# Fitting a minibinder to a strand edge and a hydrophobic patch

How do you get a small protein to hold on to a surface that is part backbone, part grease and part charge? Exposed backbone calls for hydrogen bonds in register, hydrophobic side chains call for a matching shape, and the arginines around them need polar partners or water. That is the problem posed by our target, an insecticide toxin TcdB middle/N-terminal domain-containing protein from Acidovorax.

We will compare variants of a 66-residue minibinder, each against the running best. Every structure and outcome here is a computational prediction, and none has been confirmed by experiment.

Here is the target, which may be one domain of the protein: MAAAEGDLNGDGVPDRAMLLMGRKGEAPQEERLFVLTGRADGSYQVLSTSGEFCHPSKFYNLEIKNNSLFVQAVYYADAARFSGFTLQFRYNAKIKDLEHIGEQQDDEDYSSNASYRVSLNYLTNAAIHSRRVGKKYKEVRGRITDAPGVLPLNGFVCEGYGMTSSTVYLDESFKVHKKGGTPP

And here is the starting design: DELVKSLGIDEADVRKIIDAKDIDGNTANFVIYVYDGELYAAVVVTTPSGKRTKETYEASEAWLRN

In silico complex, binder last:
Amino acid sequence: MAAAEGDLNGDGVPDRAMLLMGRKGEAPQEERLFVLTGRADGSYQVLSTSGEFCHPSKFYNLEIKNNSLFVQAVYYADAARFSGFTLQFRYNAKIKDLEHIGEQQDDEDYSSNASYRVSLNYLTNAAIHSRRVGKKYKEVRGRITDAPGVLPLNGFVCEGYGMTSSTVYLDESFKVHKKGGTPP
Amino acid sequence: DELVKSLGIDEADVRKIIDAKDIDGNTANFVIYVYDGELYAAVVVTTPSGKRTKETYEASEAWLRN
């Protein structure tokens, strides 16, 4: 359950994003994201309504920056590890909606001081994998293999864990694997 | 007002109403209210002909700050 305010469509009037949780005792307990554009008179227009939204383990954070809505969720977190993701939706006037233009997955292992990040840009079809263990750092760049095309927020359904395929991966030994390889 | 009364919500329990329209010309009202000590949001969509649907969600204090 989260909310954000900011200017998504660049008109200088604040817009709102609201992530709602279905009531307890209703199964399934569905999450749904509503995005409203503001009008000068203080009323709103519904820009977009998601479908059944993500099933992360907990905690959503919403932020509006520069015509984009960022949605942050946690798959797993404890004292030793963190796994979570960020979705980016940017206003697209041609479709009169927000467009899912990228995502980022973050994984941390605090006990080994290790982190891994995958960043996907659906506009450029770029995939960036980066890994750090202590002071050792490597970043590799590839392409998104099954890119989804234009994905509006309206009716958007996200599944729990998972990232779109990419042509490269970076394993725990800093080895680069190419398309067709199986990560170790 | 009449919307709140029609929903069976005590007017004294209402904390905020957000008025919106959707792309199809329907009115969408987000009524944030307290029931049994908890916050909820009734999302009420009314067509130009006057037909209404309602879905109720859990809400939070973050919704009231704006």

To get our bearings, the binder's first strand pairs with the target's backbone at Y44 and V46, and its fourth strand pairs with target M21. The strands between them face a hydrophobic patch that includes target M18, F34 and L36.

## Trial 1: F30A

We begin on the binder's second strand, where F30 rests against target M18, F34 and L36, and cut it back to alanine. Predicted binding is far weaker, so we keep the starting design. The variant cannot be placed reliably on the target. A lone methyl group probably leaves too much of the patch uncovered.

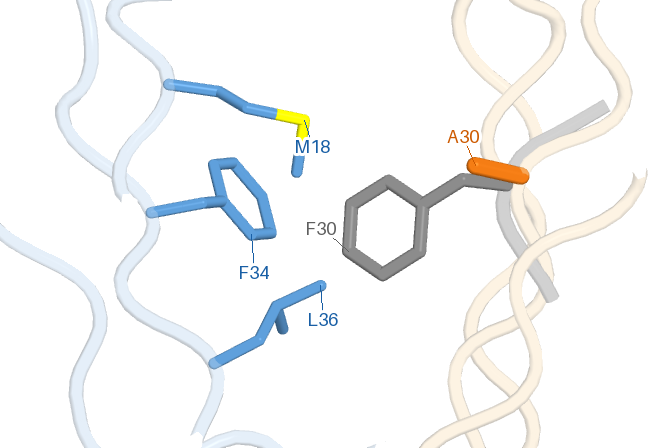
F30A beside target M18, F34 and L36, with the old side chain in gray, the new one in orange and the target's residues in blue. Each close-up shows one of several predicted models, with close polar atoms joined by dashes; the text follows the consensus of the predictions, so the two can differ.

## Trial 2: A20L

On the first strand, binder A20 sits against target Y44, and this mutation enlarges it to leucine. Predicted affinity falls sharply, and alanine stays. There is no trustworthy complex to inspect, but a plausible reading is that the paired strands leave little room for a larger side chain.

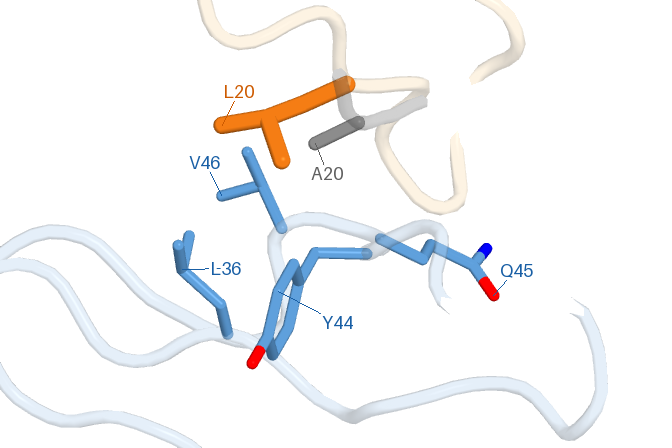
A20L with target L36, Y44, Q45 and V46.

## Trial 3: D22L/F30Y

Now two mutations come together. Binder D22, which touches target V46 from the first strand, becomes leucine, while F30, over the hydrophobic patch, becomes tyrosine. This variant is expected to be a weaker binder, and we carry neither forward. Its placement is uncertain, and we cannot tell whether the lost carboxylate, the added hydroxyl or both are responsible.

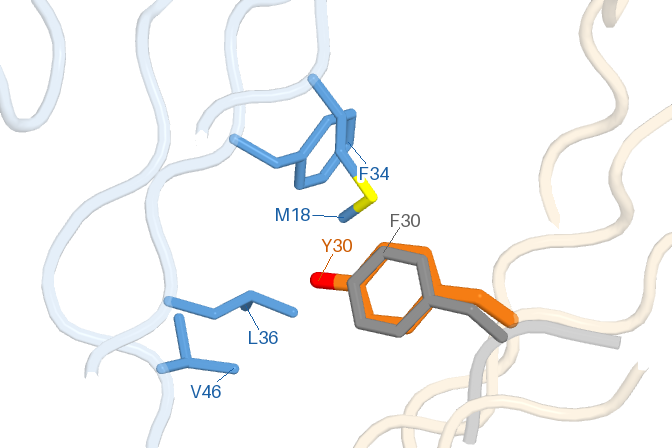
F30Y with target M18, F34, L36 and V46.

## Trial 4: D22S

Here binder D22, the neighbor of target V46, changes alone, to a small, neutral serine. Predicted affinity is lower, and the start remains the running best. No dependable pose emerges, so we can only suspect that aspartate's shape or charge helps organize this end of the strand.

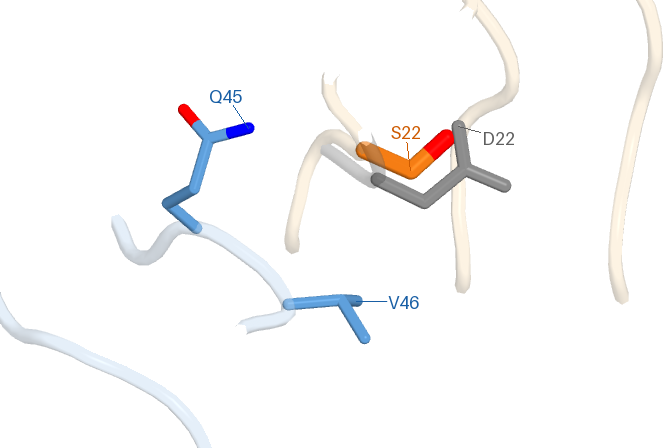
D22S with target Q45 and V46.

## Trial 5: F30M

Back at binder F30, we exchange the ring lying on target M18, F34 and L36 for a flexible methionine. Predicted binding is much weaker, and phenylalanine is retained. Again the complex is too uncertain to read. In this sequence, at least, being hydrophobic does not seem to be enough.

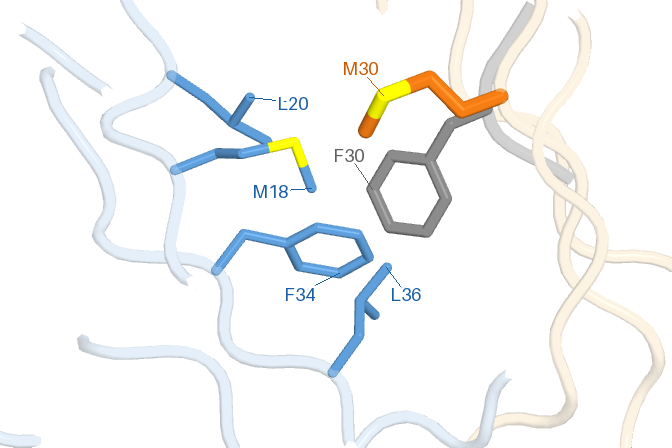
F30M with target M18, L20, F34 and L36.

## Trial 6: I23W/Y35E

Binder I23, in a loop, only grazes target Q45 and V46, and binder Y35, on the second strand, has no consistent partner. They become tryptophan and glutamate. Predicted affinity rises, and the double mutant becomes the running best.

W23 lies against target Q45 and K96 and hydrogen-bonds to the backbone of target V46 and L47. E35 forms a salt bridge with target R23, which also gains hydrogen bonds to binder Y33 and the backbone of binder T56, while binder E58 gives up contacts with that loop. A broad indole and a complementary charge are both reasonable explanations, and this trial cannot separate them.

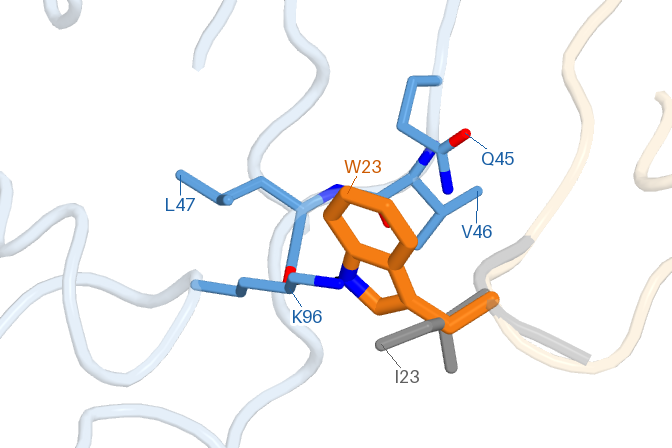
I23W with target Q45, V46, L47 and K96.

## Trial 7: A28V

Binder A28, on the second strand, scarcely reaches target V46. With valine in its place, predicted binding is stronger, and we carry the mutation forward. V28 now nestles against target V46, so its two extra methyl groups probably fill a small hydrophobic gap.

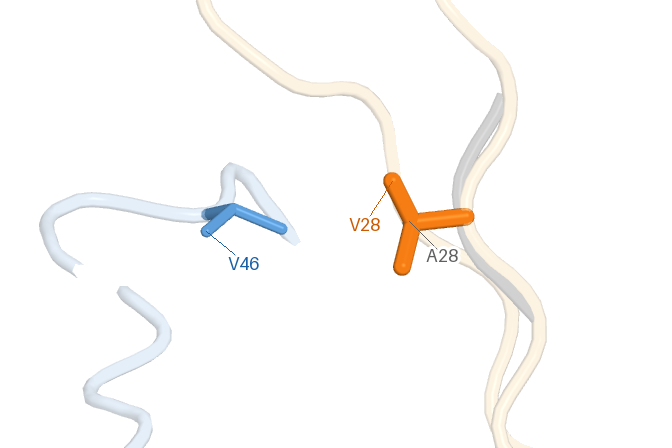
A28V with target V46.

## Trial 8: I18Y

Next, binder I18, which leans on target Y44 from the first strand, becomes tyrosine. Predicted affinity is essentially unchanged, and we keep isoleucine. The tyrosine still touches target Y44, and it both contacts and hydrogen-bonds to target R16. However, the backbone of binder W63 loses its bond to that same arginine, so gain and loss may cancel.

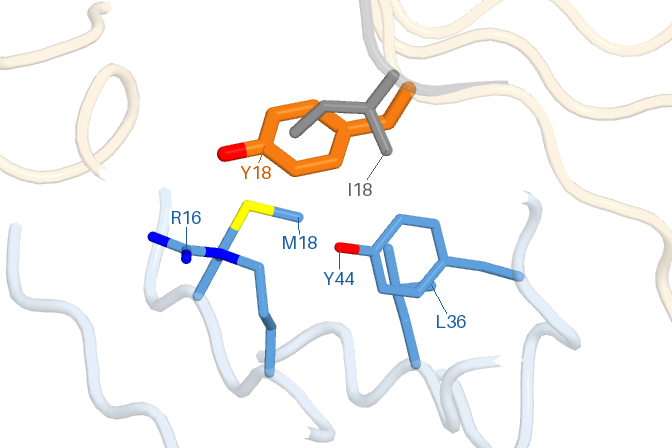
I18Y with target R16, M18, L36 and Y44.

## Trial 9: K21T

Binder K21 uses its backbone to hydrogen-bond with target Y44, Q45 and V46. What happens with threonine, a residue common in strands? Predicted binding stays about the same, and the running best keeps lysine. T21 preserves those bonds and adds one to target R39. An exposed hydrogen bond competes with water, which may be why it adds so little.

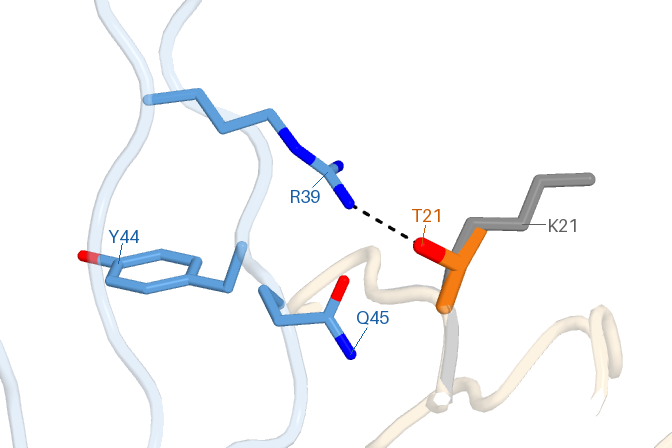
K21T with target R39, Y44 and Q45.

## Trial 10: D19I/Y57L

Binder D19, whose backbone pairs with target Y44, becomes isoleucine. On the fourth strand, binder Y57, spread across target L20, M21, G22, P28, R32 and F34, becomes leucine. Predicted affinity is far lower, and both mutations are dropped.

I19 keeps the backbone pairing, but L57 reaches only target L20, M21 and F34. Binder Y33 and T56 also lose their bonds to target R23, although binder E55 gains a salt bridge with target R32. The smaller footprint at position 57 is a likely suspect, but we have not seen that mutation alone.

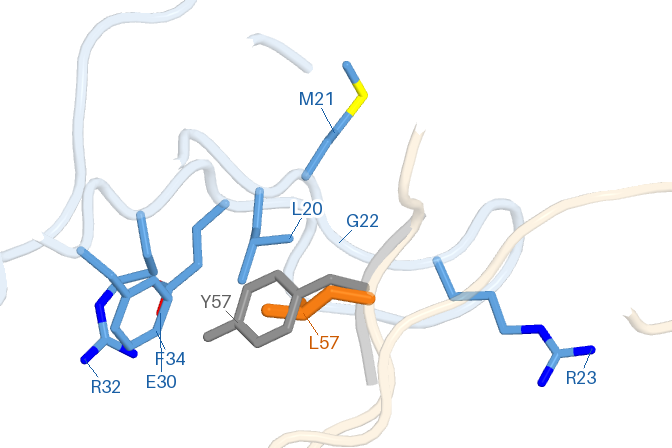
Y57L with target L20, M21, G22, R23, E30, R32 and F34.

## Trial 11: F30R

This time arginine replaces binder F30, which still covers target M18, F34 and L36. The result is expected to be a far weaker binder, so the running best stands. No reliable bound arrangement is found. Presumably it is costly to strip water from a charged group and press it onto a nonpolar patch.

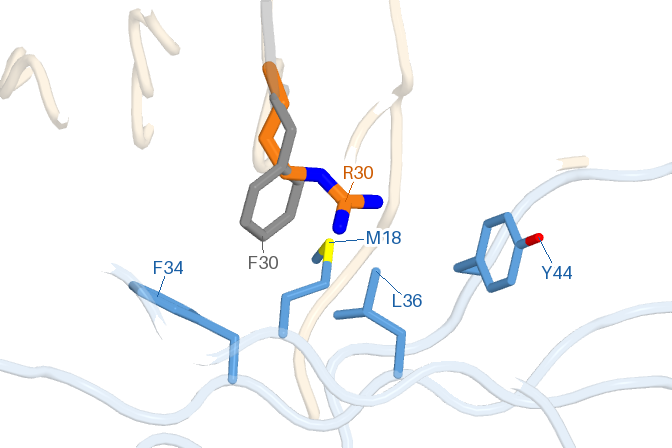
F30R, with the variant laid onto the earlier design's pose, beside target M18, F34, L36 and Y44.

## Trial 12: D19R

Binder D19 meets the target only through its backbone bond with Y44, and arginine reverses its charge. Predicted affinity is higher, giving us a new running best.

R19 makes just the same backbone bond, so its own contacts do not explain the result. Elsewhere, binder E55 gains contact with target A27 and a salt bridge with target R32, and binder T56 pairs with the backbone of target E26, while binder W23 and Y33 each lose a hydrogen bond. The effect may be indirect, since arginine generally suits a strand better than aspartate does.

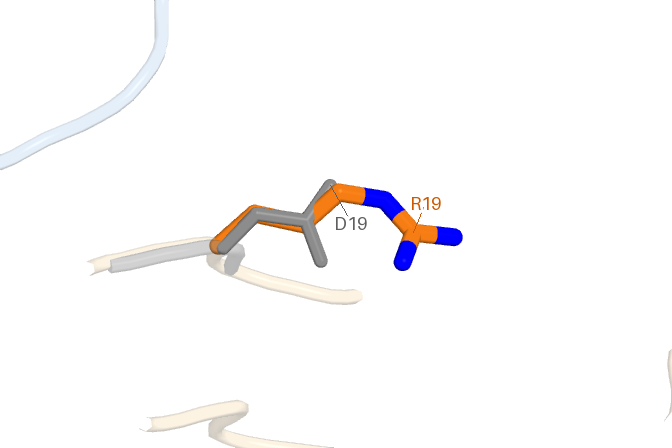
D19R, with no target residue close enough to be drawn.

## Trial 13: K21T

With R19 now two residues away, binder K21 again becomes threonine, at a position whose backbone bonds to target Y44, Q45 and V46. Predicted affinity holds level, and lysine stays. Once more the backbone bonds survive and a hydrogen bond to target R39 appears, suggesting that the backbone does most of the work here.

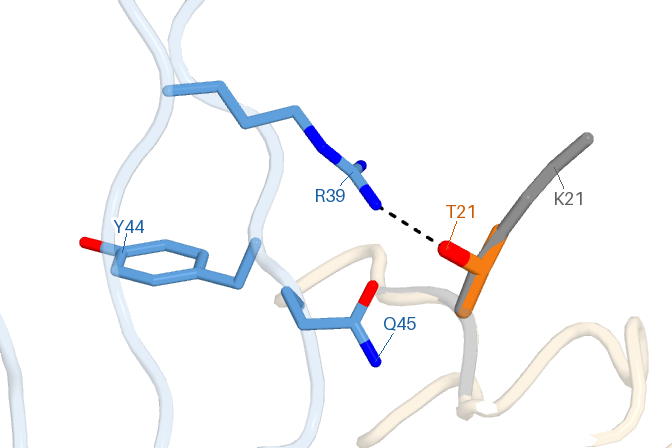
K21T with target R39, Y44 and Q45.

## Trial 14: F30M

Binder F30 still lies on target M18, F34 and L36, and methionine now replaces it in a design carrying D19R/I23W/A28V/Y35E. Predicted binding is stronger, and M30 joins the running best.

Methionine touches target M18 and F34 but not L36. Binder S60 and W63 gain hydrogen bonds to the backbone of target M1, and binder W23 regains its bond to target L47. Meanwhile, binder V43 leaves target F34, and binder E55 loses its salt bridge.

Remember that this very mutation made predicted binding much weaker in trial 5. Perhaps, once other contacts hold the binder in place, a flexible side chain lets the whole interface settle differently. The effect of a mutation depends on the sequence around it.

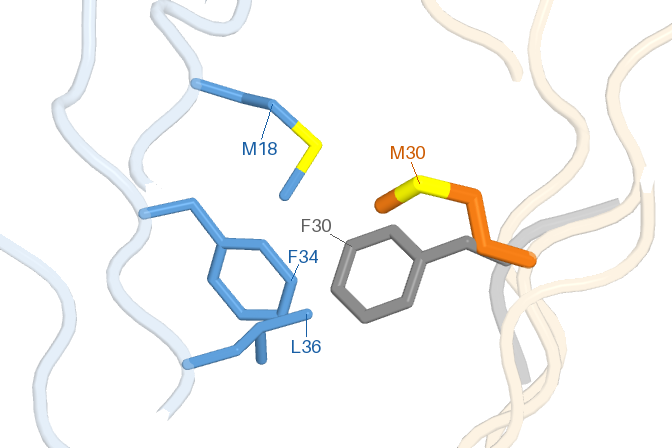
F30M with target M18, F34 and L36.

## Trial 15: K21E/M30F

Binder K21, bonded through its backbone to target Y44, Q45 and V46, becomes glutamate, and binder M30, on target M18 and F34, returns to phenylalanine. Predicted affinity falls, and we keep neither.

E21 forms a salt bridge with target R39, and F30 recovers target L36, but the bonds from binder W23 to target L47 and from binder S60 to target M1 disappear. Undoing the previous trial could account for the decline, leaving glutamate's own effect unclear. Its salt bridge is evidently not enough to compensate.

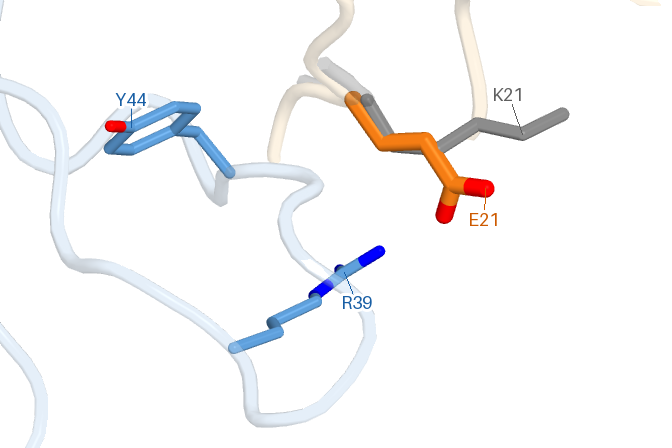
K21E with target R39 and Y44.

## Trial 16: D22Y

We return to binder D22, against target V46, and put in tyrosine. Predicted binding is far weaker, so aspartate remains. Y22 still touches target V46, but binder V28 no longer does, and binder W23 loses its bonds to the backbone of target V46 and L47. The ring probably displaces its neighbors. Since the smaller serine also fared worse, size is unlikely to be the whole story.

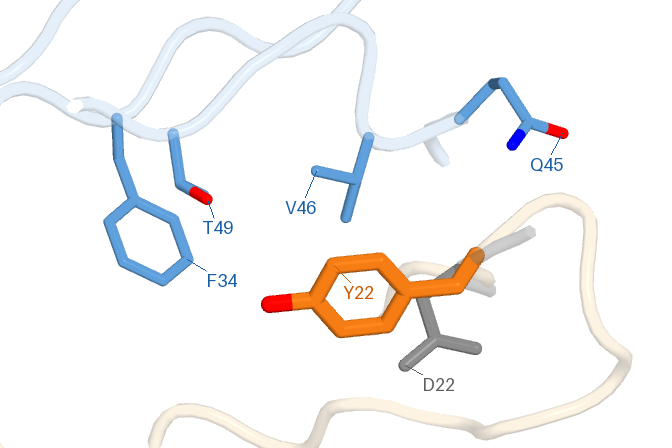
D22Y with target F34, Q45, V46 and T49.

## Trial 17: R19E/E58K

Here two charges are reversed. Binder R19, paired by its backbone with target Y44, becomes glutamate, and binder E58, paired likewise with target M21, becomes lysine. Predicted affinity falls steeply, and the running best is unchanged.

Both pairings persist, but binder E55 loses target A27, and binder T56 loses its bonds to target E26. K58 may be repelled by target R23 and K24, and E19 may forfeit whatever arginine contributed. We cannot divide the blame between them.

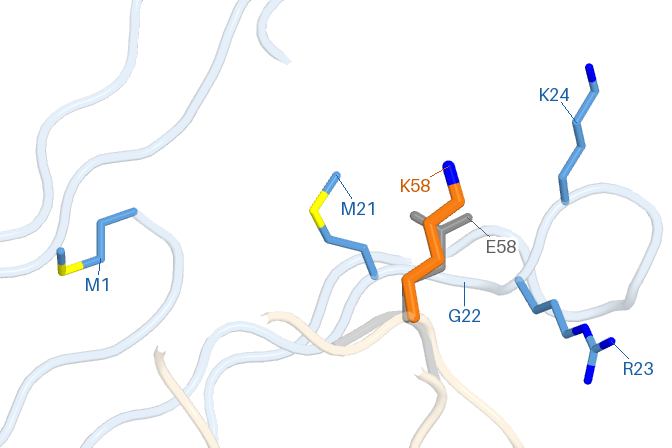
E58K with target M1, M21, G22, R23 and K24.

## D19R/I23W/A28V/F30M/Y35E

The best design overall comes from trial 14, and with these five mutations it is expected to be a far stronger binder than the start. Its interface is modelled with confidence.

Here is its sequence: DELVKSLGIDEADVRKIIRAKDWDGNTVNMVIYVEDGELYAAVVVTTPSGKRTKETYEASEAWLRN

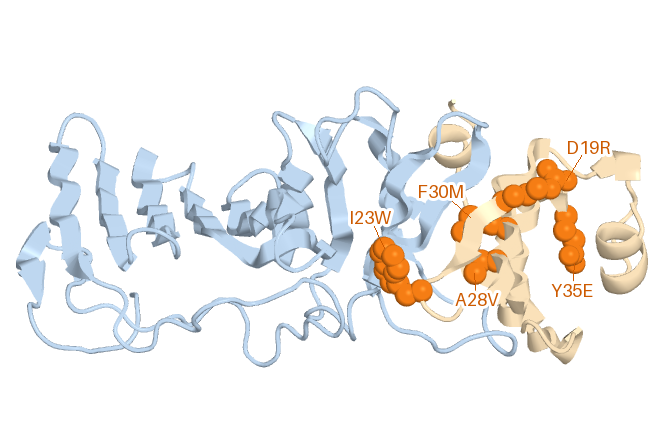
The whole final complex, with the target in pale blue, the binder in pale orange and the side chains that differ from the start as orange spheres.

So what does this target want? The predictions favor a binder strand paired with target Y44 and V46, with a small alanine at binder position 20, aspartate at 22 and arginine rather than aspartate at 19. Beside that strand, they favor valine at 28 to reach target V46. They also favor tryptophan at 23 and glutamate at 35, tested only as a pair, facing target Q45 and R23 respectively.

Over target M18 and F34, binder position 30 does best with a sizeable nonpolar side chain: phenylalanine in the starting design, methionine once the other mutations are present. Binder Y57 and W63 cover the region around target L20, and keeping Y57 and E58 looks prudent, though each was changed only in a double mutant.

The predictions argue against alanine or arginine at binder position 30, and against added bulk at 20 or 22. Extra polar contacts to target R16 or R39 bring no evident gain, so judge each new contact by what happens to the rest of the interface.